# Antibody Fv design against dihydroneopterin aldolase

The target was dihydroneopterin aldolase, a folate biosynthesis enzyme, from Streptococcus pyogenes serotype M3. The site was a mostly helical surface with adjoining loops, mixing charged, polar and hydrophobic residues. Nothing was measured: all structures and outcomes here were computed predictions.

Target sequence: MDKIVLEGCRFYGYHGAFKEEQTLGQIFLVDLELSVDLQAASLSDQLTDTVHYGIVFDSVRQLVEGGKFILIERLAGAICEQLFNEFPPIEAIKVAIKKENPPIAGHYKAVGIELERQR

Starting Fv, heavy and light variable domains: VH: EVQLVQSGAEVKKPGESLKISCKGSGYTNTYFYIGWVRQMPGKGLEWMGLISLFNGDTEYSPSFQGQVTISADKSITTAYLQWSSLKASDTAMYYCARLLNKYTARQMSWGQGTLVTVSS VL: DIVMTQTPLSSPVTLGQPASISCRSSQSLLSKFYYYGLSWLQQRPGQPPRLLIYEASSRASGVPDRFSGSGAGTDFTLKISRVEAEDVGVYYCMQNLNGLPTFGGGTKVEIK

Predicted structure:
């Protein structure tokens, strides 16, 4: 299945189980792979034949910046729910959400989750 | 089928308070906005304000700022429009409308309307 | 505030003939996503508004193909290729570029 990719999206949000996360916030990294049949758009050169990744980006931004979920798994689920509802041509979504600076002692680039959903 | 169902018609006197409602049914989540729109008798449409059912953020038109209160209870997928003291000039049809986001009207839908009549 | 100006105020049309409604905005409605934040609504007598066209030219679900939207920048047009009796009502343009929407003043379409 063809895919639309949004990689390295950065948003400031307040998700997390720790009080520090809920009050101070942090950057969340979001990657998306959207399974969409792109054959029509690849032949027509028409924006109306595809899923507009700029609108997808803004929909994700609204959830990440506007929400306050305890679990980033729940946030990832909310993103999938919204994108399936808003964009009927999407058949499947793979979403990764990572925190670069959670209040967890240690040396790492990021910690996070990746989940997949089918329509 | 998804739909917006508004509370019934109201007949009120000047100075009375009023709270009308707009309930979403058939929706699987609350990741959307509800807007309130006024239509005075024989006149066009005016956006009054918008509320996110996701996080409660509210935006008012300058003409309606301080004149009404928009609120929501996302646990029952319901938005409210409220006056603390009605005026005769508040006589109008009030619609609610659903927007998925602020950038496009894709999948926009409307409630049936609530007629508010304010007279002495 | 983005001001939306519609013309004409009234459009009496013979059944089966075309109708054309103009909408002008006080500033460009081109979004950062390269679509236009312009929609057309229909309000039949005694009914709530109904979405016809979004993103300037995309028809909403269930809207007949005799309705078409076009335009760019600040100037937009709704066309009804063949007016039917059920098309009587008031038509509004609406902007929702970013922030609270605003409406045009409306255009009444009626059969003469």
């Amino acid at each position: 299945m063809d895919k639309i990719v949004l990689e390295g999206c950065r948003f400031y949000g307040y998700h997390g189980a720790f009080k520090e996360e809920q009050t101070l916030g942090q950057i969340f990294l979001v990657d998306l792979e959207l399974s969409v049949d792109l054959q029509a758009a690849s032949l027509s050169d028409q924006l109306t034949d595809t899923v507009h990744y700029g609108i997808v980006f803004d929909s994700v931004r609204q959830l990440v910046e506007g929400g306050k979920f305890i679990l980033i798994e729940r946030l990832a689920g909310a993103i999938c729910e919204q994108l399936f509802n808003e964009f009927p041509p999407i058949e499947a979504i793979k979403v990764a959400i990572k925190k670069e600076n959670p209040p967890i002692a240690g040396h790492y680039k990021a910690v996070g989750i990746e989940l997949e959903r089918q329509r | 089928e998804v739909q917006l169902v508004q509370s019934g018609a109201e007949v009120k006197k000047p100075g009375e308070s009023l709270k009308i409602s707009c309930k979403g049914s058939g929706y699987t989540n609350t990741y959307f906005y509800i807007g309130w729109v006024r239509q005075m008798p024989g006149k066009g449409l005016e956006w009054m304000g918008l509320i996110s059912l996701f996080n409660g953020d509210t935006e008012y038109s300058p003409s309606f700022q301080g004149q009404v209160t928009i609120s929501a209870d996302k646990s029952i997928t319901t938005a409210y429009l409220q006056w603390s003291s009605l005026k005769a000039s508040d006589t109008a049809m009030y619609y609610c409308a659903r927007l998925l986001n602020k950038y496009t009207a894709r999948q926009m839908s409307w409630g049936q309307g609530t007629l508010v009549t304010v007279s002495s | 505030d983005i001001v939306m100006t519609q013309t004409p105020l009234s459009s009496p049309v013979t059944l089966g003939q075309p109708a054309s409604i103009s909408c002008r905005s006080s500033q460009s409605l081109l979004s950062k996503f390269y679509y236009y934040g312009l929609s057309w609504l229909q309000q039949r007598p005694g009914q709530p508004p109904r979405l016809l066209i979004y993103e300037a030219s995309s028809r909403a679900s269930g809207v007949p193909d005799r309705f078409s939207g076009s335009g760019a920048g600040t100037d937009f047009t709704l066309k009804i290729s063949r007016v039917e009796a059920e098309d009587v009502g008031v038509y509004y343009c609406m902007q929702n570029l970013n922030g609270l929407p605003t409406f045009g003043g409306g255009t009444k379409v009626e059969i003469k």

Numbering runs sequentially along each chain, not by an antibody scheme. Binder residues are labelled heavy or light.

In the starting model, heavy Tyr31 and Phe54 gathered around target Leu63. Heavy CDR3 reached target Asp58, Arg61 and Glu86, while light CDR1 lay against the stretch from target His52 to Asp58.

## Trial 1: heavy N101H

Predicted affinity rose with heavy N101H. The asparagine, in CDR3, had hydrogen bonded only to target Glu86. Histidine kept that bond, added bonds to target Asp58 and Ser59, and packed against these residues and Ile55. Its larger ring, with polar nitrogens on either side, probably suited the space between the acidic side chains. This variant became the working design.

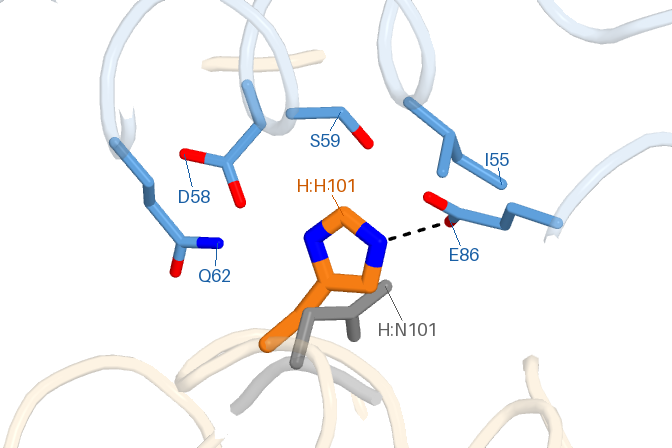
Heavy N101H, with the old side chain gray, the new one orange, and target Ile55, Asp58, Ser59, Gln62 and Glu86 blue. Only one of the repeated predictions is pictured each time, with dashes for its possible hydrogen bonds; the description keeps to bonds found in a majority of the models.

## Trial 2: heavy F54L and light F33Y

Heavy F54L with light F33Y ranked higher than the working design. In heavy CDR2, leucine preserved the contacts with target Leu63, Gly66 and Gly67 but gave up Phe69, which heavy Tyr31 picked up. In light CDR1, tyrosine rested on target Gly54, Phe57 and Asp58 as phenylalanine had, and added hydrogen bonds to Asp58 and Arg61. A hydroxyl plausibly suited these charged neighbors, although neither mutation was tested alone. Both were carried forward.

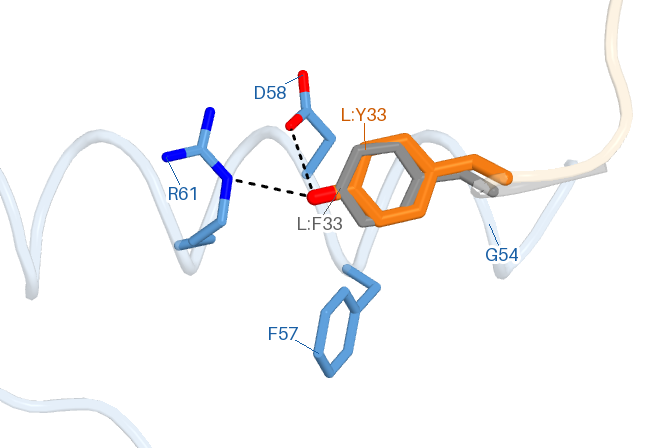
Light F33Y beside target Gly54, Phe57, Asp58 and Arg61.

## Trial 3: light Y33F and Y35L

Light Y33F and Y35L together left computed binding about level. Phenylalanine lost the hydrogen bonds to target Asp58 and Arg61, but its backbone bonded to His52. Leucine, further along CDR1, retained the tyrosine's packing against target His52 and Ile55 and also reached Leu47. Gains and losses may have cancelled. Neither mutation was kept.

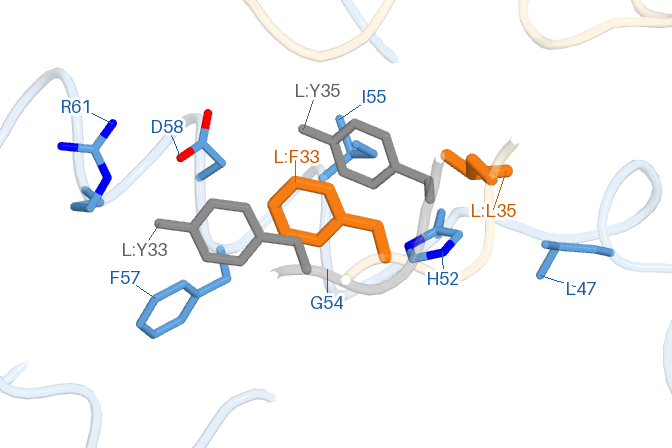
Light Y33F and Y35L with target Leu47, His52, Ile55, Asp58 and Arg61.

## Trial 4: heavy H101N, heavy M108D and light G37A

The calculation slightly favored heavy H101N, heavy M108D and light G37A in combination. The restored asparagine held hydrogen bonds to target Gln62 and Glu86 but lacked histidine's bonds to Asp58 and Ser59. Heavy position 108, in CDR3, and light position 37, in CDR1, made no lasting contact with the target before or after.

Elsewhere, heavy Asn29 gained a hydrogen bond to target Glu81, and the backbone of heavy Leu100 switched partners from target Gln62 to Gln82. Since histidine had earlier outranked asparagine, the other mutations may have compensated by adjusting the loops, but their effects were not separated. All three entered the working design.

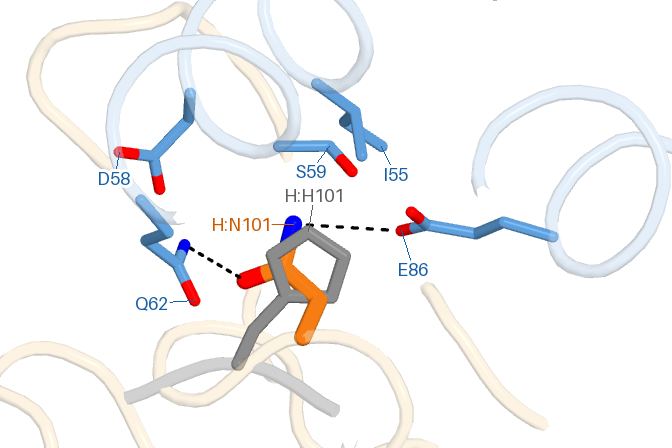
Heavy H101N among target Ile55, Asp58, Ser59, Gln62 and Glu86.

## Trial 5: light Y35H

Light Y35H scored about even with the working design. Histidine lay against target His52 and Ile55 just as tyrosine had, suggesting that a smaller ring could supply the same packing. New contacts elsewhere, including a hydrogen bond from heavy Tyr103 to target Arg61, brought no net gain. Tyrosine stayed.

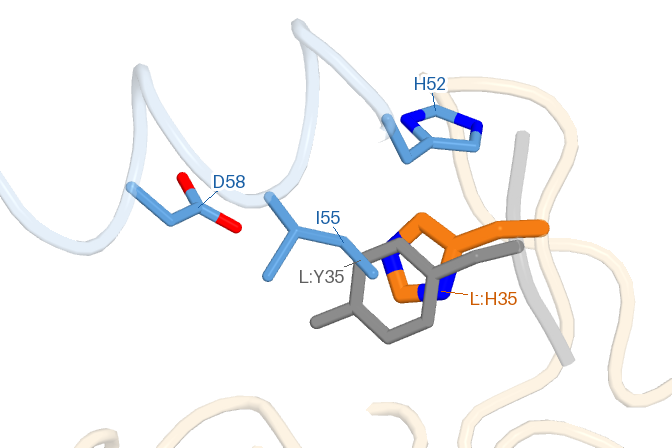
Light Y35H near target His52, Ile55 and Asp58.

## Trial 6: light Y33S

With light Y33S, predicted affinity rose sharply. By this stage the tyrosine covered target Gly54, Phe57 and Asp58 without its earlier hydrogen bonds. Serine still touched Gly54 and formed a hydrogen bond to Asp58. The heavy chain also adjusted: its Asn101 exchanged a bond to target Gln62 for one to the backbone of target Ile55, and the backbone of heavy Leu100 regained its bond to Gln62.

A short hydroxyl side chain may have satisfied the carboxylate while leaving room for the neighboring loops to settle. The mutation was adopted.

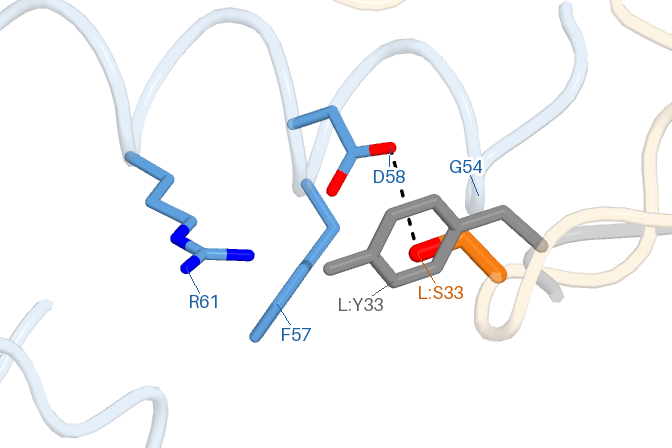
Light Y33S facing target Gly54, Phe57, Asp58 and Arg61.

## Trial 7: light S57Q

Computed binding was essentially unchanged by light S57Q. The CDR2 serine had only grazed target Thr48, whereas the longer glutamine packed against it. Meanwhile, heavy Asn101 lost its bond to the target Ile55 backbone. The added contact was perhaps worth little, or was offset by that loss, and serine was retained.

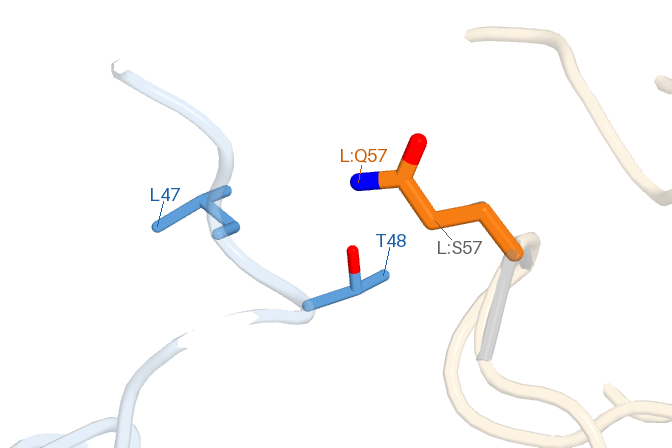
Light S57Q next to target Leu47 and Thr48.

## Trial 8: light E55I

Light E55I was disfavored by the calculation. Both glutamate and isoleucine at this CDR2 position touched target Ile55, so the more hydrophobic residue found no new partner. Heavy Tyr33 came away from target Gln62, heavy Leu100 left target Glu86, and heavy Asn101 lost its bond to the target backbone. Glutamate's charge or unbranched stem may have helped position the heavy loops. It remained in the working design.

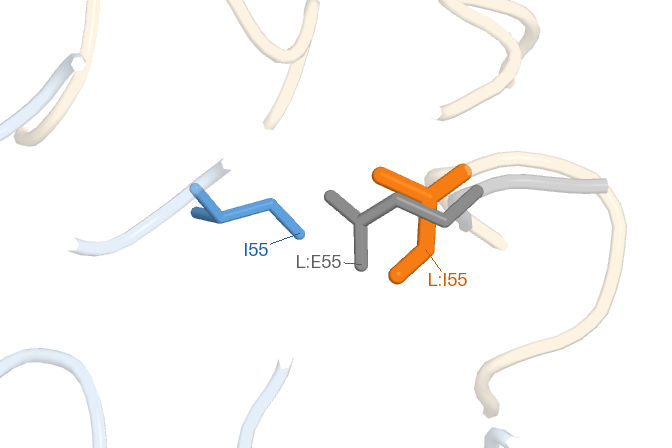
Light E55I against target Ile55.

## Trial 9: heavy L54V

Heavy L54V ranked slightly lower. Leucine had spanned target Leu63, Gly66 and Gly67, but valine reached only Leu63. Glycines leave backbone exposed for a side chain to lie on, and valine was probably too short to use that surface, even though heavy Asn55 now packed against Gly66. Leucine was kept.

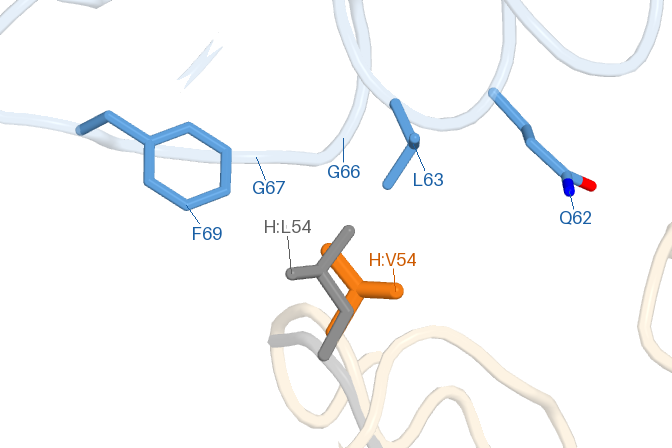
Heavy L54V with target Gln62, Leu63, Gly66, Gly67 and Phe69.

## Trial 10: light Y35W

Predicted affinity fell steeply with light Y35W. In the working design, tyrosine now contacted target His52, Gly54, Ile55 and Asp58 and hydrogen bonded to Asp58. Tryptophan retained only His52 and Ile55, and light Ser33 also lost its hold on target Gly54 and Asp58.

The bulky indole likely disrupted the loop's fit around the aspartate. That would be consistent with the tolerance of smaller leucine and histidine, though those were tried before light Ser33 was present. The mutation was dropped.

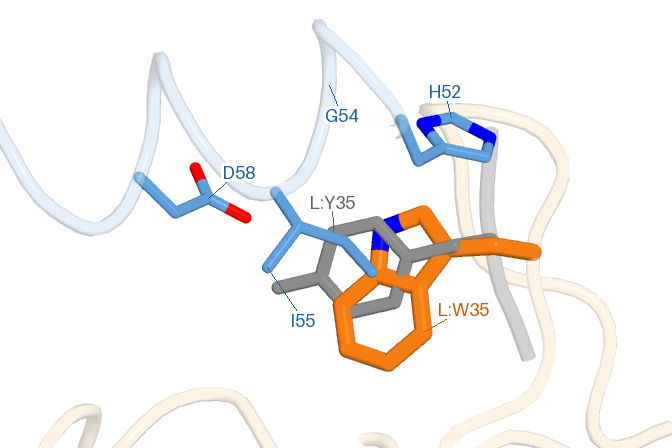
Light Y35W beside target His52, Gly54, Ile55 and Asp58.

## Trial 11: heavy T104L

Heavy T104L scored below the working design. The CDR3 threonine had just brushed target Ile55, and leucine made fuller contact. However, heavy Asn101 lost its bond to that residue's backbone, and heavy Leu54 parted from target Leu63. The added bulk may have improved local packing at the expense of the wider fit. Threonine stayed.

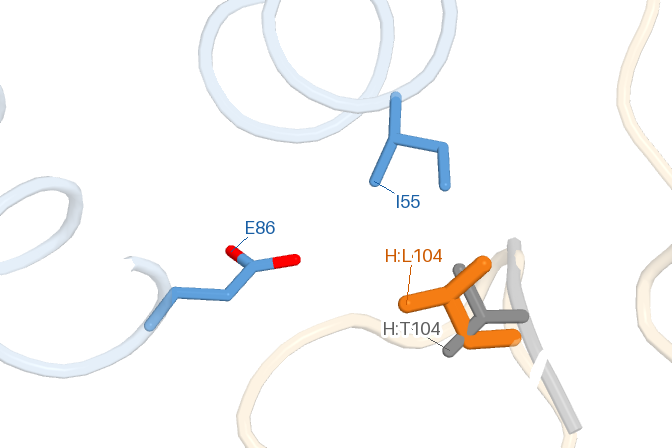
Heavy T104L near target Ile55 and Glu86.

## Trial 12: heavy N29F and light N96A

Computed binding went far down when heavy N29F was paired with light N96A. The heavy CDR1 asparagine had hydrogen bonded to target Glu81. Phenylalanine, whose side chain cannot make that bond, lay on target Gln82 and Glu86, and the Fv took up a different pose. Light position 96, in CDR3, had no persistent target contact in either form. The lost bond, altered loop support or both could have been responsible. Neither mutation was carried forward.

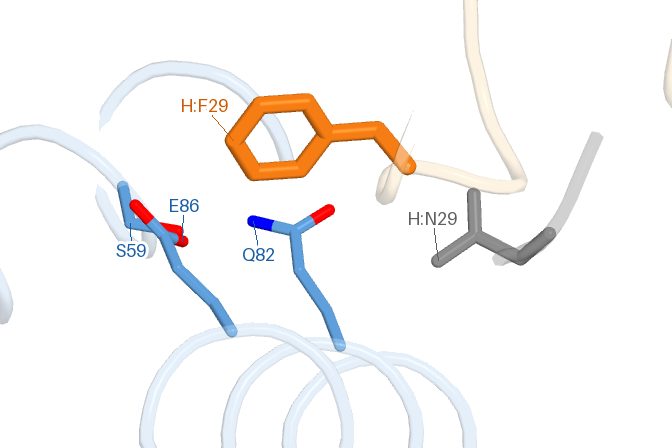
Heavy N29F with target Ser59, Gln82 and Glu86, the old binder superimposed on the new pose.

## Trial 13: heavy Y31T, light S33L and light Y34L

The combination of heavy Y31T, light S33L and light Y34L ranked far lower. In heavy CDR1, tyrosine had covered target Leu63, Phe69 and Ala78; threonine kept only Leu63 of these and bonded to Gln82. Light Leu33 packed against target Gly54, Phe57 and Asp58 but could not replace serine's hydrogen bond to Asp58. Light Leu34 preserved the backbone bond to target His52.

Uncovering the hydrophobic patch and removing a partner from the aspartate were both plausible costs, but they could not be separated. The working design was left as it was.

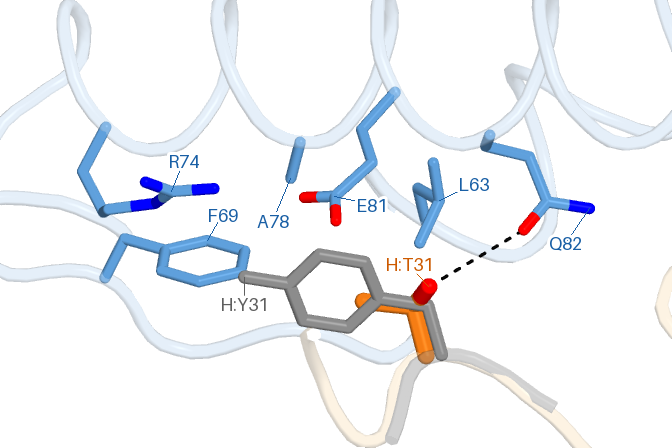
Heavy Y31T among target Leu63, Phe69, Arg74, Ala78, Glu81 and Gln82.

## Trial 14: heavy Y103F

Heavy Y103F made no appreciable difference to predicted affinity. Either ring at this CDR3 position lay against target Asp58, Arg61 and Gln62, which suggested that the hydroxyl contributed little. The mutation was not adopted.

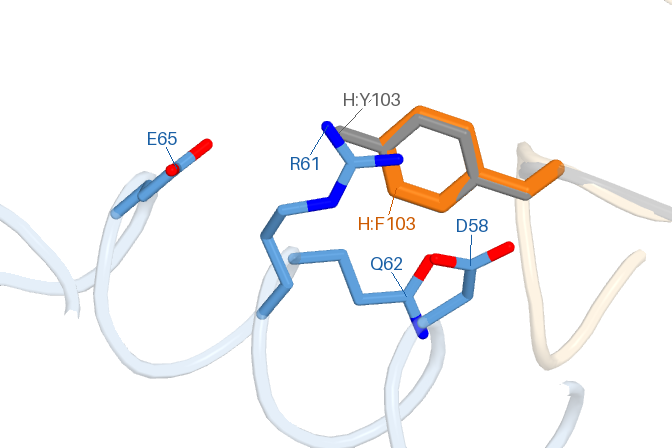
Heavy Y103F against target Asp58, Arg61, Gln62 and Glu65.

## The final design: heavy F54L and M108D, light F33S and G37A

The best design was the one from trial 6. It ranked far above the start, and its interface was predicted with confidence. It carried heavy F54L and M108D and light F33S and G37A, with heavy position 101 back at asparagine.

Final sequence: VH: EVQLVQSGAEVKKPGESLKISCKGSGYTNTYFYIGWVRQMPGKGLEWMGLISLLNGDTEYSPSFQGQVTISADKSITTAYLQWSSLKASDTAMYYCARLLNKYTARQDSWGQGTLVTVSS VL: DIVMTQTPLSSPVTLGQPASISCRSSQSLLSKSYYYALSWLQQRPGQPPRLLIYEASSRASGVPDRFSGSGAGTDFTLKISRVEAEDVGVYYCMQNLNGLPTFGGGTKVEIK

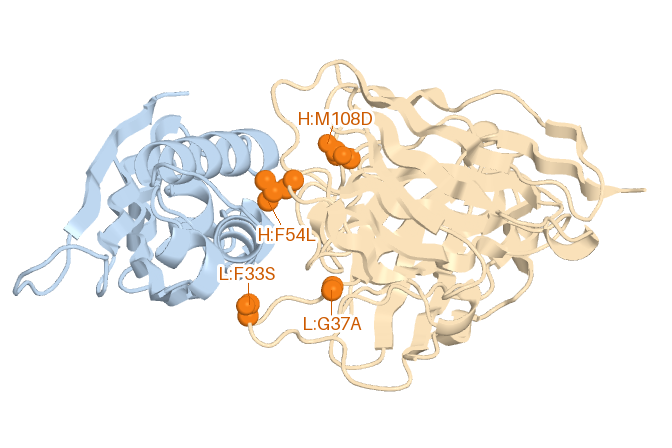
The final complex, with the target pale blue, the binder pale orange and side chains that differ from the start as orange spheres.

## What the predictions favored

Around target Asp58, the predictions favored hydrogen bond donors that fitted without crowding: a small serine at light 33, the clearest single gain, alongside tyrosine at light 35. On the hydrophobic patch around target Leu63, the preferred design had an aromatic ring at heavy 31 and, at heavy 54, a nonpolar side chain long enough to reach target Gly66 and Gly67.

Target Glu81 and Glu86 were met by polar donors at heavy 29 and 101. Histidine outranked asparagine at 101 in the only isolated comparison, but it was not retried in the final background. Heavy 103 accepted either tyrosine or phenylalanine.

The calculations argued against tryptophan at light 35, against hydrophobic replacements for light Glu55 and heavy Thr104, and mildly against shortening heavy Leu54. Variants that removed heavy Asn29 or Tyr31 also fared badly, though only combinations were tested. Overall, predicted affinity was better served by preserving polar contacts with the target's acidic residues and backbone than by adding hydrophobic bulk near target Ile55.